Side-chain swaps in a minibinder against an ABM domain-containing protein

The target is an ABM domain-containing protein: MSATRFEVVATYTTLIGREADVLENLRALAEASRKEPGNLRYEYFQGVEDHSRIVILETYRTSEDFDAHRQTPHFQRIGAETIIPILESRTVSTFESHAD

Starting binder: GEPEFLRFSTELNFNSPKPKVKVEVLEPASRLGPSQLRIIERQARFDVEILNVLIEQRAREGNEEAVRRLRELREAFKRAVLERFGIDLDRR

The predicted pose of the binder on its target:
Amino acid sequence: MSATRFEVVATYTTLIGREADVLENLRALAEASRKEPGNLRYEYFQGVEDHSRIVILETYRTSEDFDAHRQTPHFQRIGAETIIPILESRTVSTFESHAD
Amino acid sequence: GEPEFLRFSTELNFNSPKPKVKVEVLEPASRLGPSQLRIIERQARFDVEILNVLIEQRAREGNEEAVRRLRELREAFKRAVLERFGIDLDRR
């Protein structure tokens, strides 16, 4: 039985002028998310040619661990209540991958 | 069983006058089993929760136009999920 992982690629487009606020909050969200027992990776990147574009790469042991991530106090407060309202748009793509 | 890349993607635009919803699965839909549909459902229900939080915030700000747009977006998203996957987000 091969091991699988659950991958998340989120793409944000921030509201004009809110890029630094989003990045500051992502630093806090990333730090808290990496402490979750099911989180294996949390990285974020800002577009060099488009500063409003931010990509987040997340890896979890299982889809249930991503469900748990979304229910954490840090995701609710930082992600849902602080970051989401200052985005123009959000795309989330998820897929399974093999650990080996 | 061969590994499957179930890639489920949603795109939501929060400030457009017309709602724009994109809901995609990159593998053939005939390969969606109960576990994949459950993953899709959990993710879709959470996206509705995200929209509800945003709607409440815009309402507290007195931004009635944003509230109307976001409610339209939410309902368009629910319709897209129902049409694509047979998942009724208004149940339960």
């Amino acid at each position: 039985m091969s091991a699988t992982r659950f991958e998340v690629v989120a793409t944000y487009t921030t509201l004009i002028g809110r890029e630094a606020d989003v990045l500051e909050n992502l630093r806090a969200l990333a730090e808290a998310s990496r402490k979750e027992p099911g989180n294996l990776r949390y990285e974020y990147f800002q577009g060099v040619e488009d500063h409003s574009r931010i990509v987040i790469l997340e890896t979890y042991r299982t889809s249930e661990d991503f469900d748990a991530h979304r229910q954490t106090p840090h995701f609710q407060r930082i992600g849902a209540e602080t970051i989401i309202p200052i985005l123009e748009s959000r795309t989330v793509s998820t897929f399974e991958s093999h650990a080996d | 069983g061969e590994p499957e890349f179930l890639r489920f993607s949603t795109e939501l635009n929060f400030n457009s006058p017309k709602p724009k919803v994109k809901v995609e699965v990159l593998e053939p839909a005939s390969r969606l089993g109960p576990s994949q549909l459950r993953i899709i459902e959990r993710q879709a229900r959470f996206d509705v929760e995200i929209l509800n939080v945003l709607i409440e915030q815009r309402a507290r700000e007195g931004n009635e136009e944003a509230v109307r747009r976001l409610r339209e977006l939410r309902e368009a998203f629910k319709r897209a999920v129902l049409e694509r996957f047979g998942i009724d987000l208004d149940r339960r």

Every structure and outcome described here comes from a model's prediction, and none from an experiment.

1. Note on F8I, D47N and R58K, made in the starting binder, our first template: predicted binding goes down sharply. On the binder's first strand, I8 keeps the backbone hydrogen bond to target T94. On its first helix, neutral N47 gives up the salt bridge to target R90, and the shorter K58 loses the hydrogen bond to the backbone of target P85. The helix losses are the likelier cause.

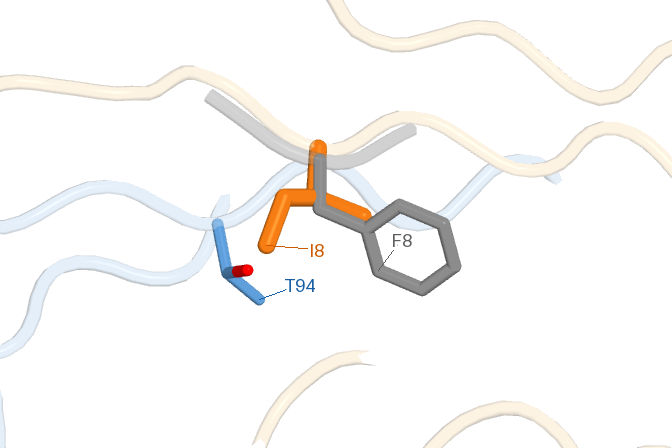
F8I beside target T94, with the old side chain gray, the new one orange and the target blue. Dashes in these pictures mark polar contacts in a single prediction; some don't hold up in repeat predictions, and the text doesn't count them.

2. If N15Y, Q43Y and R58L are made, binding is expected to be far poorer. In the template, loop residue N15 rests against target E88, while helix residues Q43 and R58 hydrogen-bond to target T94 and P85. The mutant cannot be placed reliably on the target. Leucine cannot supply arginine's hydrogen bond, and the tyrosines may be too bulky.

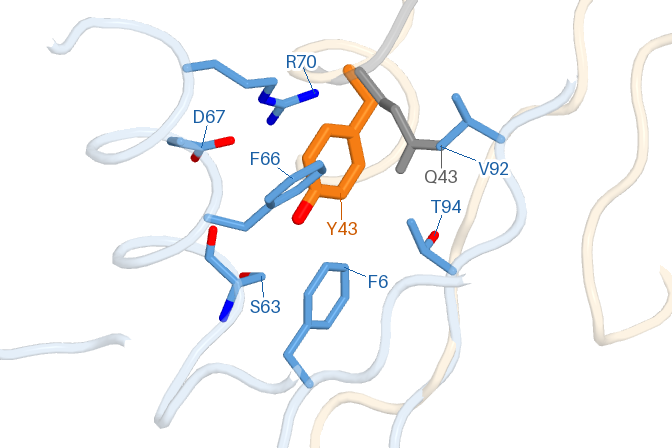
Q43Y laid onto the template's pose, among target F6, F66, R70 and T94.

3. Computed affinity following L12V, Q43V and F46L turns out much lower. Binder V12 keeps the backbone bond to target R90, but V43 loses the hydrogen bond to target T94, and L46 meets target R70 without reaching F75. Shrinking these side chains together may leave the interface underfilled, though no single swap can be blamed.

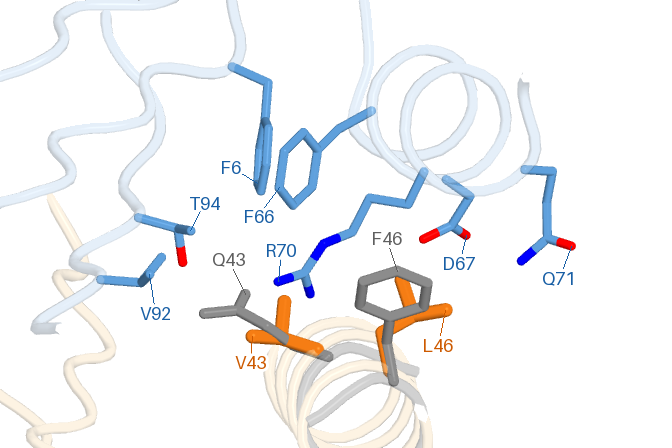
F46L and Q43V near target F66, R70 and T94.

4. Note on F8K, T10K and R58H: modelled binding falls steeply. Template F8 and T10 pair through their backbones with target T94 and V92, and R58 bonds to the backbone of target P85. No dependable complex emerges for the mutant. Neighbouring lysines may repel each other or sit badly beside the target's hydrophobic V92.

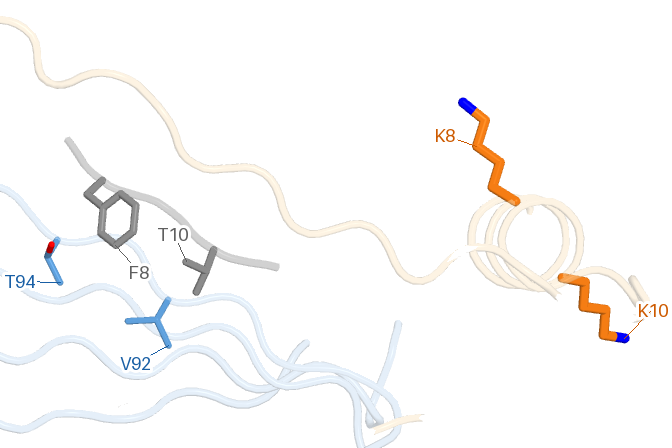
F8K and T10K overlaid on the template's pose, beside target V92 and T94.

5. If P3T, R42H and I50Y are made, binding is predicted to be poorer. Binder T3 gains a loop contact with target H98, and Y50 lies against target A80 and I84 as isoleucine did. Helix residue H42 offers target D67 a hydrogen bond where arginine made a salt bridge, so weaker charge pairing may account for the decline.

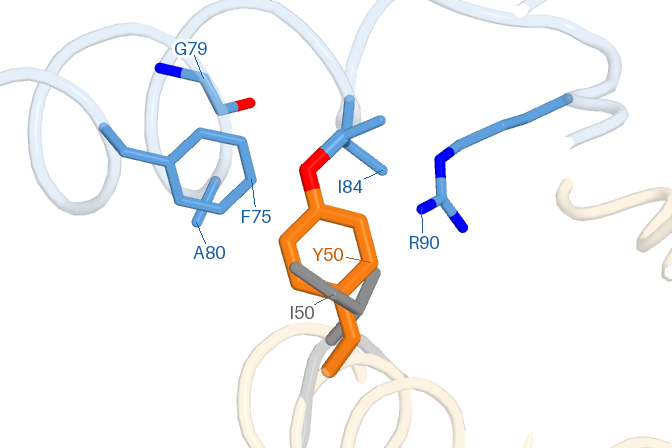
I50Y among target F75, A80, I84 and R90.

6. Predicted affinity following L12P, F46N and L54S turns out far lower. The mutant has no convincing bound arrangement. Proline lacks the backbone NH used in strand pairing, which probably disrupts the link between binder position 12 and target R90. The helix swaps also put small polar groups where F46 covered target R70 and F75, and where L54 covered target P85.

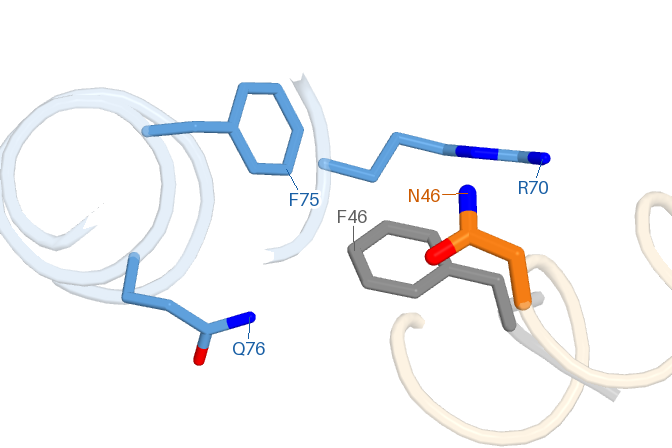
F46N superimposed on the template's pose, with target R70, F75 and Q76.

7. Note on T10I, L12F and Q43A: predicted binding stays about level, and the swaps are not kept. Binder I10 and F12 preserve the backbone bonds to target V92 and R90. On the binder's helix, A43 loses the hydrogen bond to target T94, while Q57 gains one to the backbone of target E81. The Q43 bond therefore seems dispensable, or at least replaceable.

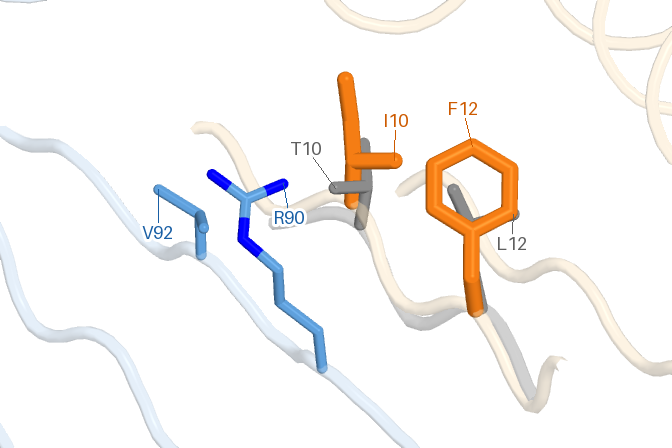
T10I and L12F alongside target R90 and V92.

8. If F8L, E11H and F46M are made, binding is expected to be better, and this mutant becomes the template. Binder L8 keeps the backbone bond to target T94, and H11 adds a hydrogen bond to target T91. M46 stays against target R70 but leaves target F75, which binder I50 now meets in place of target A80. Binder D47 gains a salt bridge to target R70, and binder R42 a hydrogen bond to target S63. Flexible methionine may let the helix settle better, but the three swaps share the credit.

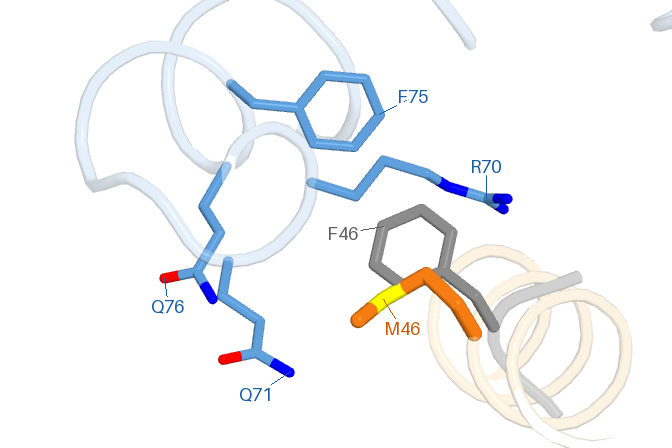
F46M near target R70, Q71, F75 and Q76.

9. Modelled affinity following H11I and F14G turns out much lower. The mutant's position on the target is uncertain. Isoleucine cannot make histidine's side-chain hydrogen bond to target T91, and glycine removes the loop's aromatic ring, which nestled among target I84, L87, S89 and R90. Emptying that partly hydrophobic site is plausibly the larger cost.

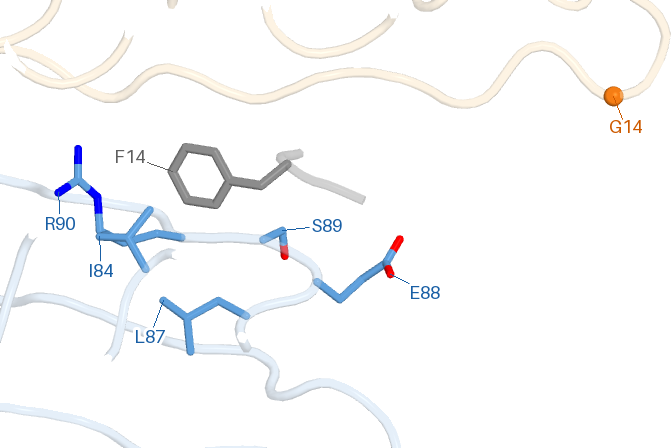
F14G laid onto the template's pose, with target I84, L87, E88, S89 and R90.

10. Note on N13E and M46L: computed binding roughly stays put, and so does the template. Binder E13 sits more closely against target S89, and L46 touches target D67 and Q71 as well as R70. Binder N15, however, loses its backbone bond to target E88. Leucine appears acceptable at 46, so it may not have been the main trouble in mutant 3.

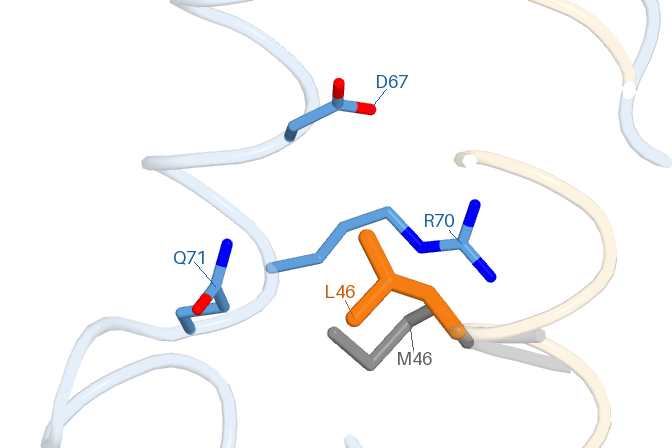
M46L beside target D67, R70 and Q71.

11. If G1Y and L12E are made, binding is predicted to be far poorer. Template G1 has no lasting contact with the target, whereas L12 pairs with target R90. The mutant yields no trustworthy complex to inspect. Glutamate might look like a partner for that arginine, but it favors strands less and removes a hydrophobic side chain, which could unsettle the pairing.

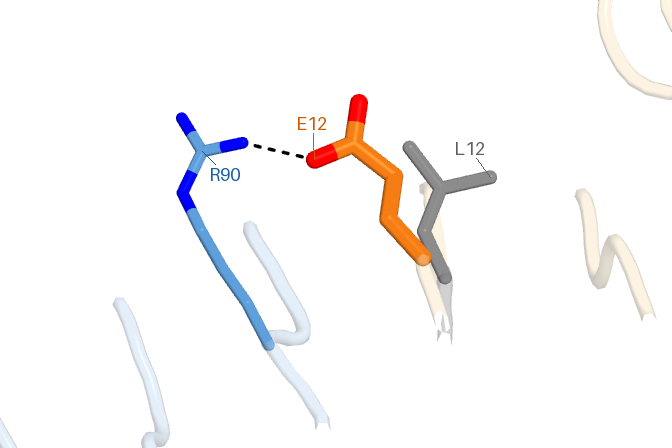
L12E next to target R90.

12. Predicted affinity following F5W, T10I and E24P turns out lower. Binder W5 still leans on target E96, I10 still pairs with target V92, and position 24 makes no stable target contact before or after. The losses appear at binder N15, which lets go of target L15, L87 and E88. Proline in the binder's second strand may distort the fold and shift that loop.

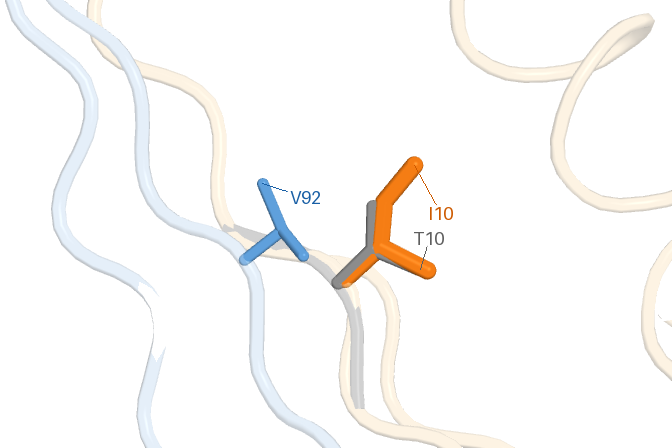
T10I next to target V92.

13. Note on G1H, T10S and S16H: modelled binding drops a long way. In the template, G1 has no settled partner, S16 only grazes target E88, and T10 pairs with target V92 through backbone atoms that serine also has. The mutant is not docked with any certainty, and these contacts do not explain why.

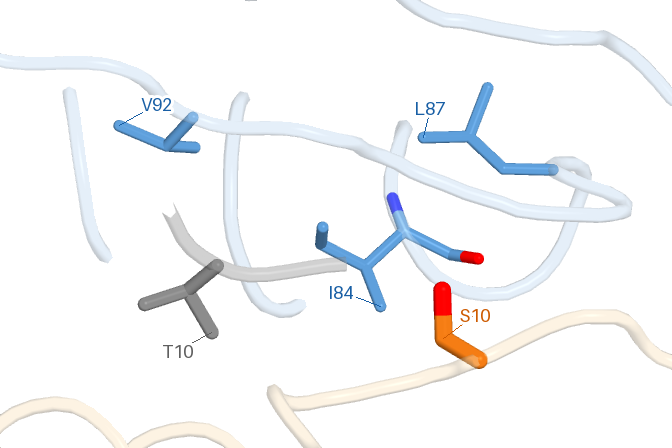
T10S overlaid on the template's pose, near target I84, L87 and V92.

14. If F5L, R7P and L12F are made, binding is expected to be much poorer. Template loop residues F5 and R7 lie against target E96 and F95, and the mutant finds no clear binding position. Since L12F was tolerated in mutant 7, suspicion falls on the loop swaps, especially a proline just ahead of the pairing strand.

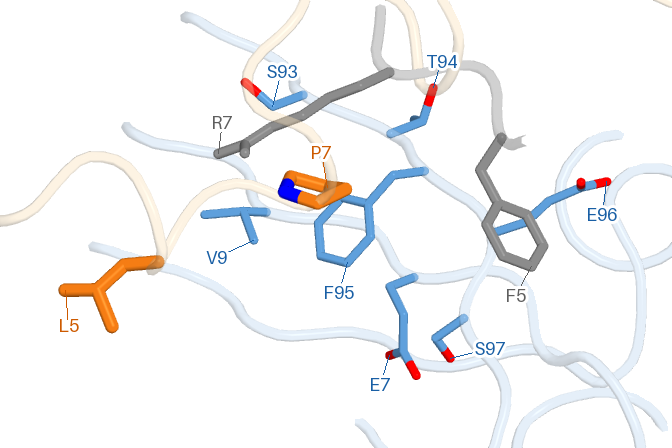
F5L and R7P laid onto the template's pose, near target T94, F95, E96 and S97.

15. Computed affinity following L6E, R42F and I50M turns out far lower. Template L6 only brushes the target, but R42 forms salt bridges with target E64 and D67, and I50 fits against target F75 and I84. The mutant's placement is unreliable. Phenylalanine cannot pair with the acidic patch, a likely cost that echoes mutant 5, although position 50 changes in both.

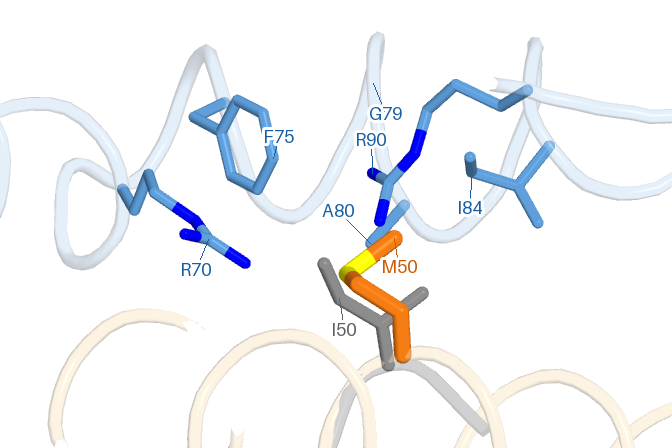
I50M superimposed on the template's pose, among target F75, A80 and I84.

16. Note on S9T and N15V: predicted binding goes up, and this mutant becomes the template. Binder T9 keeps the hydrogen bond to target S93. V15 rests against target E88, giving up asparagine's contact with target L15 and its hydrogen bonds to target L87 and E88. Binder N13 and F14 gain contact with target S89 and E88, respectively. Threonine and valine both favor extended backbones, which may steady this stretch enough to outweigh the lost bonds.

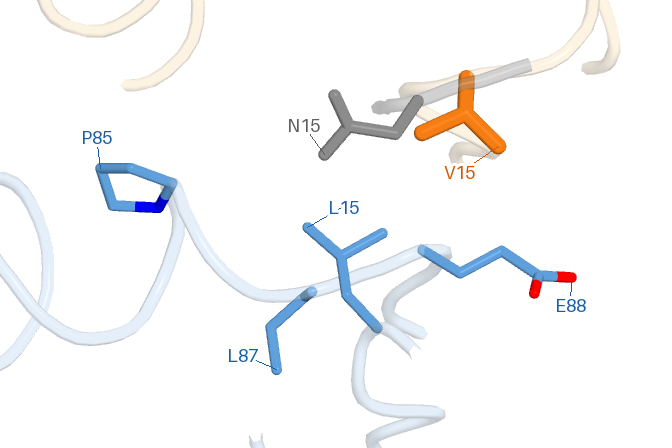
N15V near target L15, P85, L87 and E88.

17. If N13S and F14E are made, binding is predicted to be far poorer. Template N13 touches target S89, and F14 fills the site beside target I84 and L87. No credible complex is found for the mutant. A carboxylate suits those hydrophobic neighbours badly, and together with mutant 9 this suggests that the ring is an anchor.

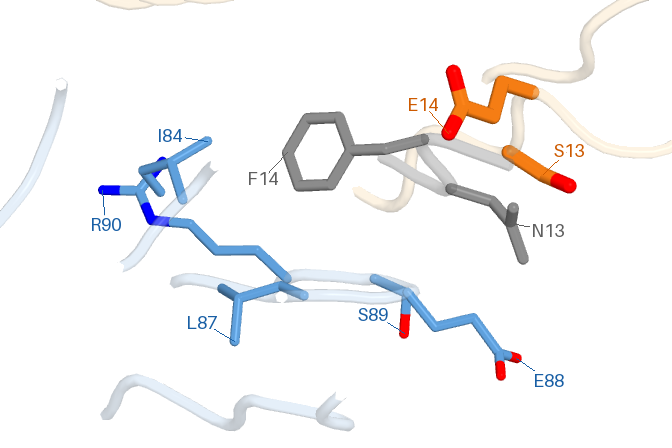
F14E and N13S overlaid on the template's pose, with target I84, L87, E88, S89 and R90.

18. Modelled affinity following E4D and Q57M turns out much lower. Template E4 sits near the like-charged target E96, and aspartate keeps that charge. Methionine cannot reproduce the hydrogen bond from binder Q57 to the backbone of target E81. Yet the starting binder lacked that bond too, and with the mutant's bound position unresolved, the size of the drop remains unexplained.

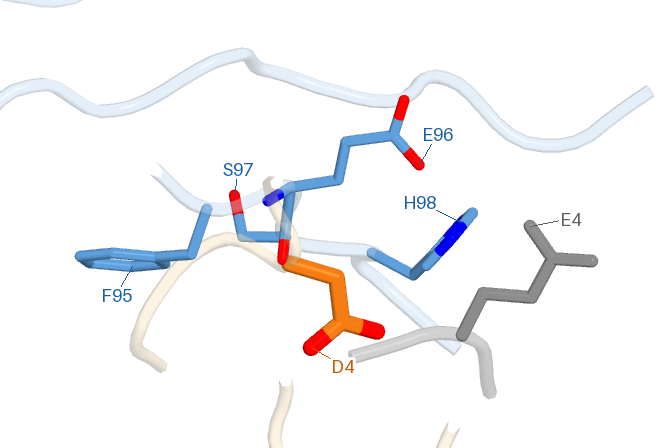
E4D laid onto the template's pose, near target F95, E96, S97 and H98.

The best design is mutant 16, which carries F8L, S9T, E11H, N15V and F46M and is predicted to bind far better than the starting binder.

Final binder: GEPEFLRLTTHLNFVSPKPKVKVEVLEPASRLGPSQLRIIERQARMDVEILNVLIEQRAREGNEEAVRRLRELREAFKRAVLERFGIDLDRR

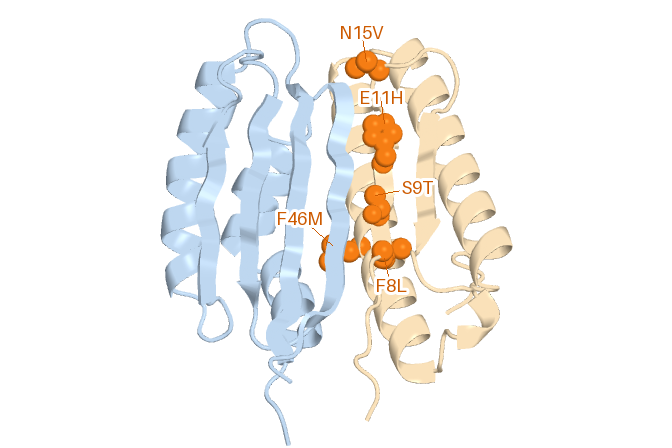
The final complex, with the target pale blue, the binder pale orange and side chains that differ from the start as orange spheres.

The predictions favor a binder that pairs a strand, positions 8 to 12, with target R90 to T94. Leucine suits 8 and 12, and threonine suits 10, while T9 and H11 offer hydrogen bonds to target S93 and T91. In the binder's following loop, the favored choices are an aromatic F14 against target I84 and L87, and a compact valine at 15.

On the binder's helix, the predictions favor matched charges: R42 for target E64 and D67, and D47 for target R70 and R90. They also favor methionine or leucine at 46 against target R70, hydrophobic I50 against target F75 and I84, and L54 against target P85. Long hydrogen-bond donors at 57 and 58 reach the backbone of target E81 and P85.

Because swaps always came in groups, the warnings are inferences. The predictions argue against proline in or just before the binder's strands, charges at 8, 10 or 12, removing the ring at 14, and replacing binder R42, D47 or R58.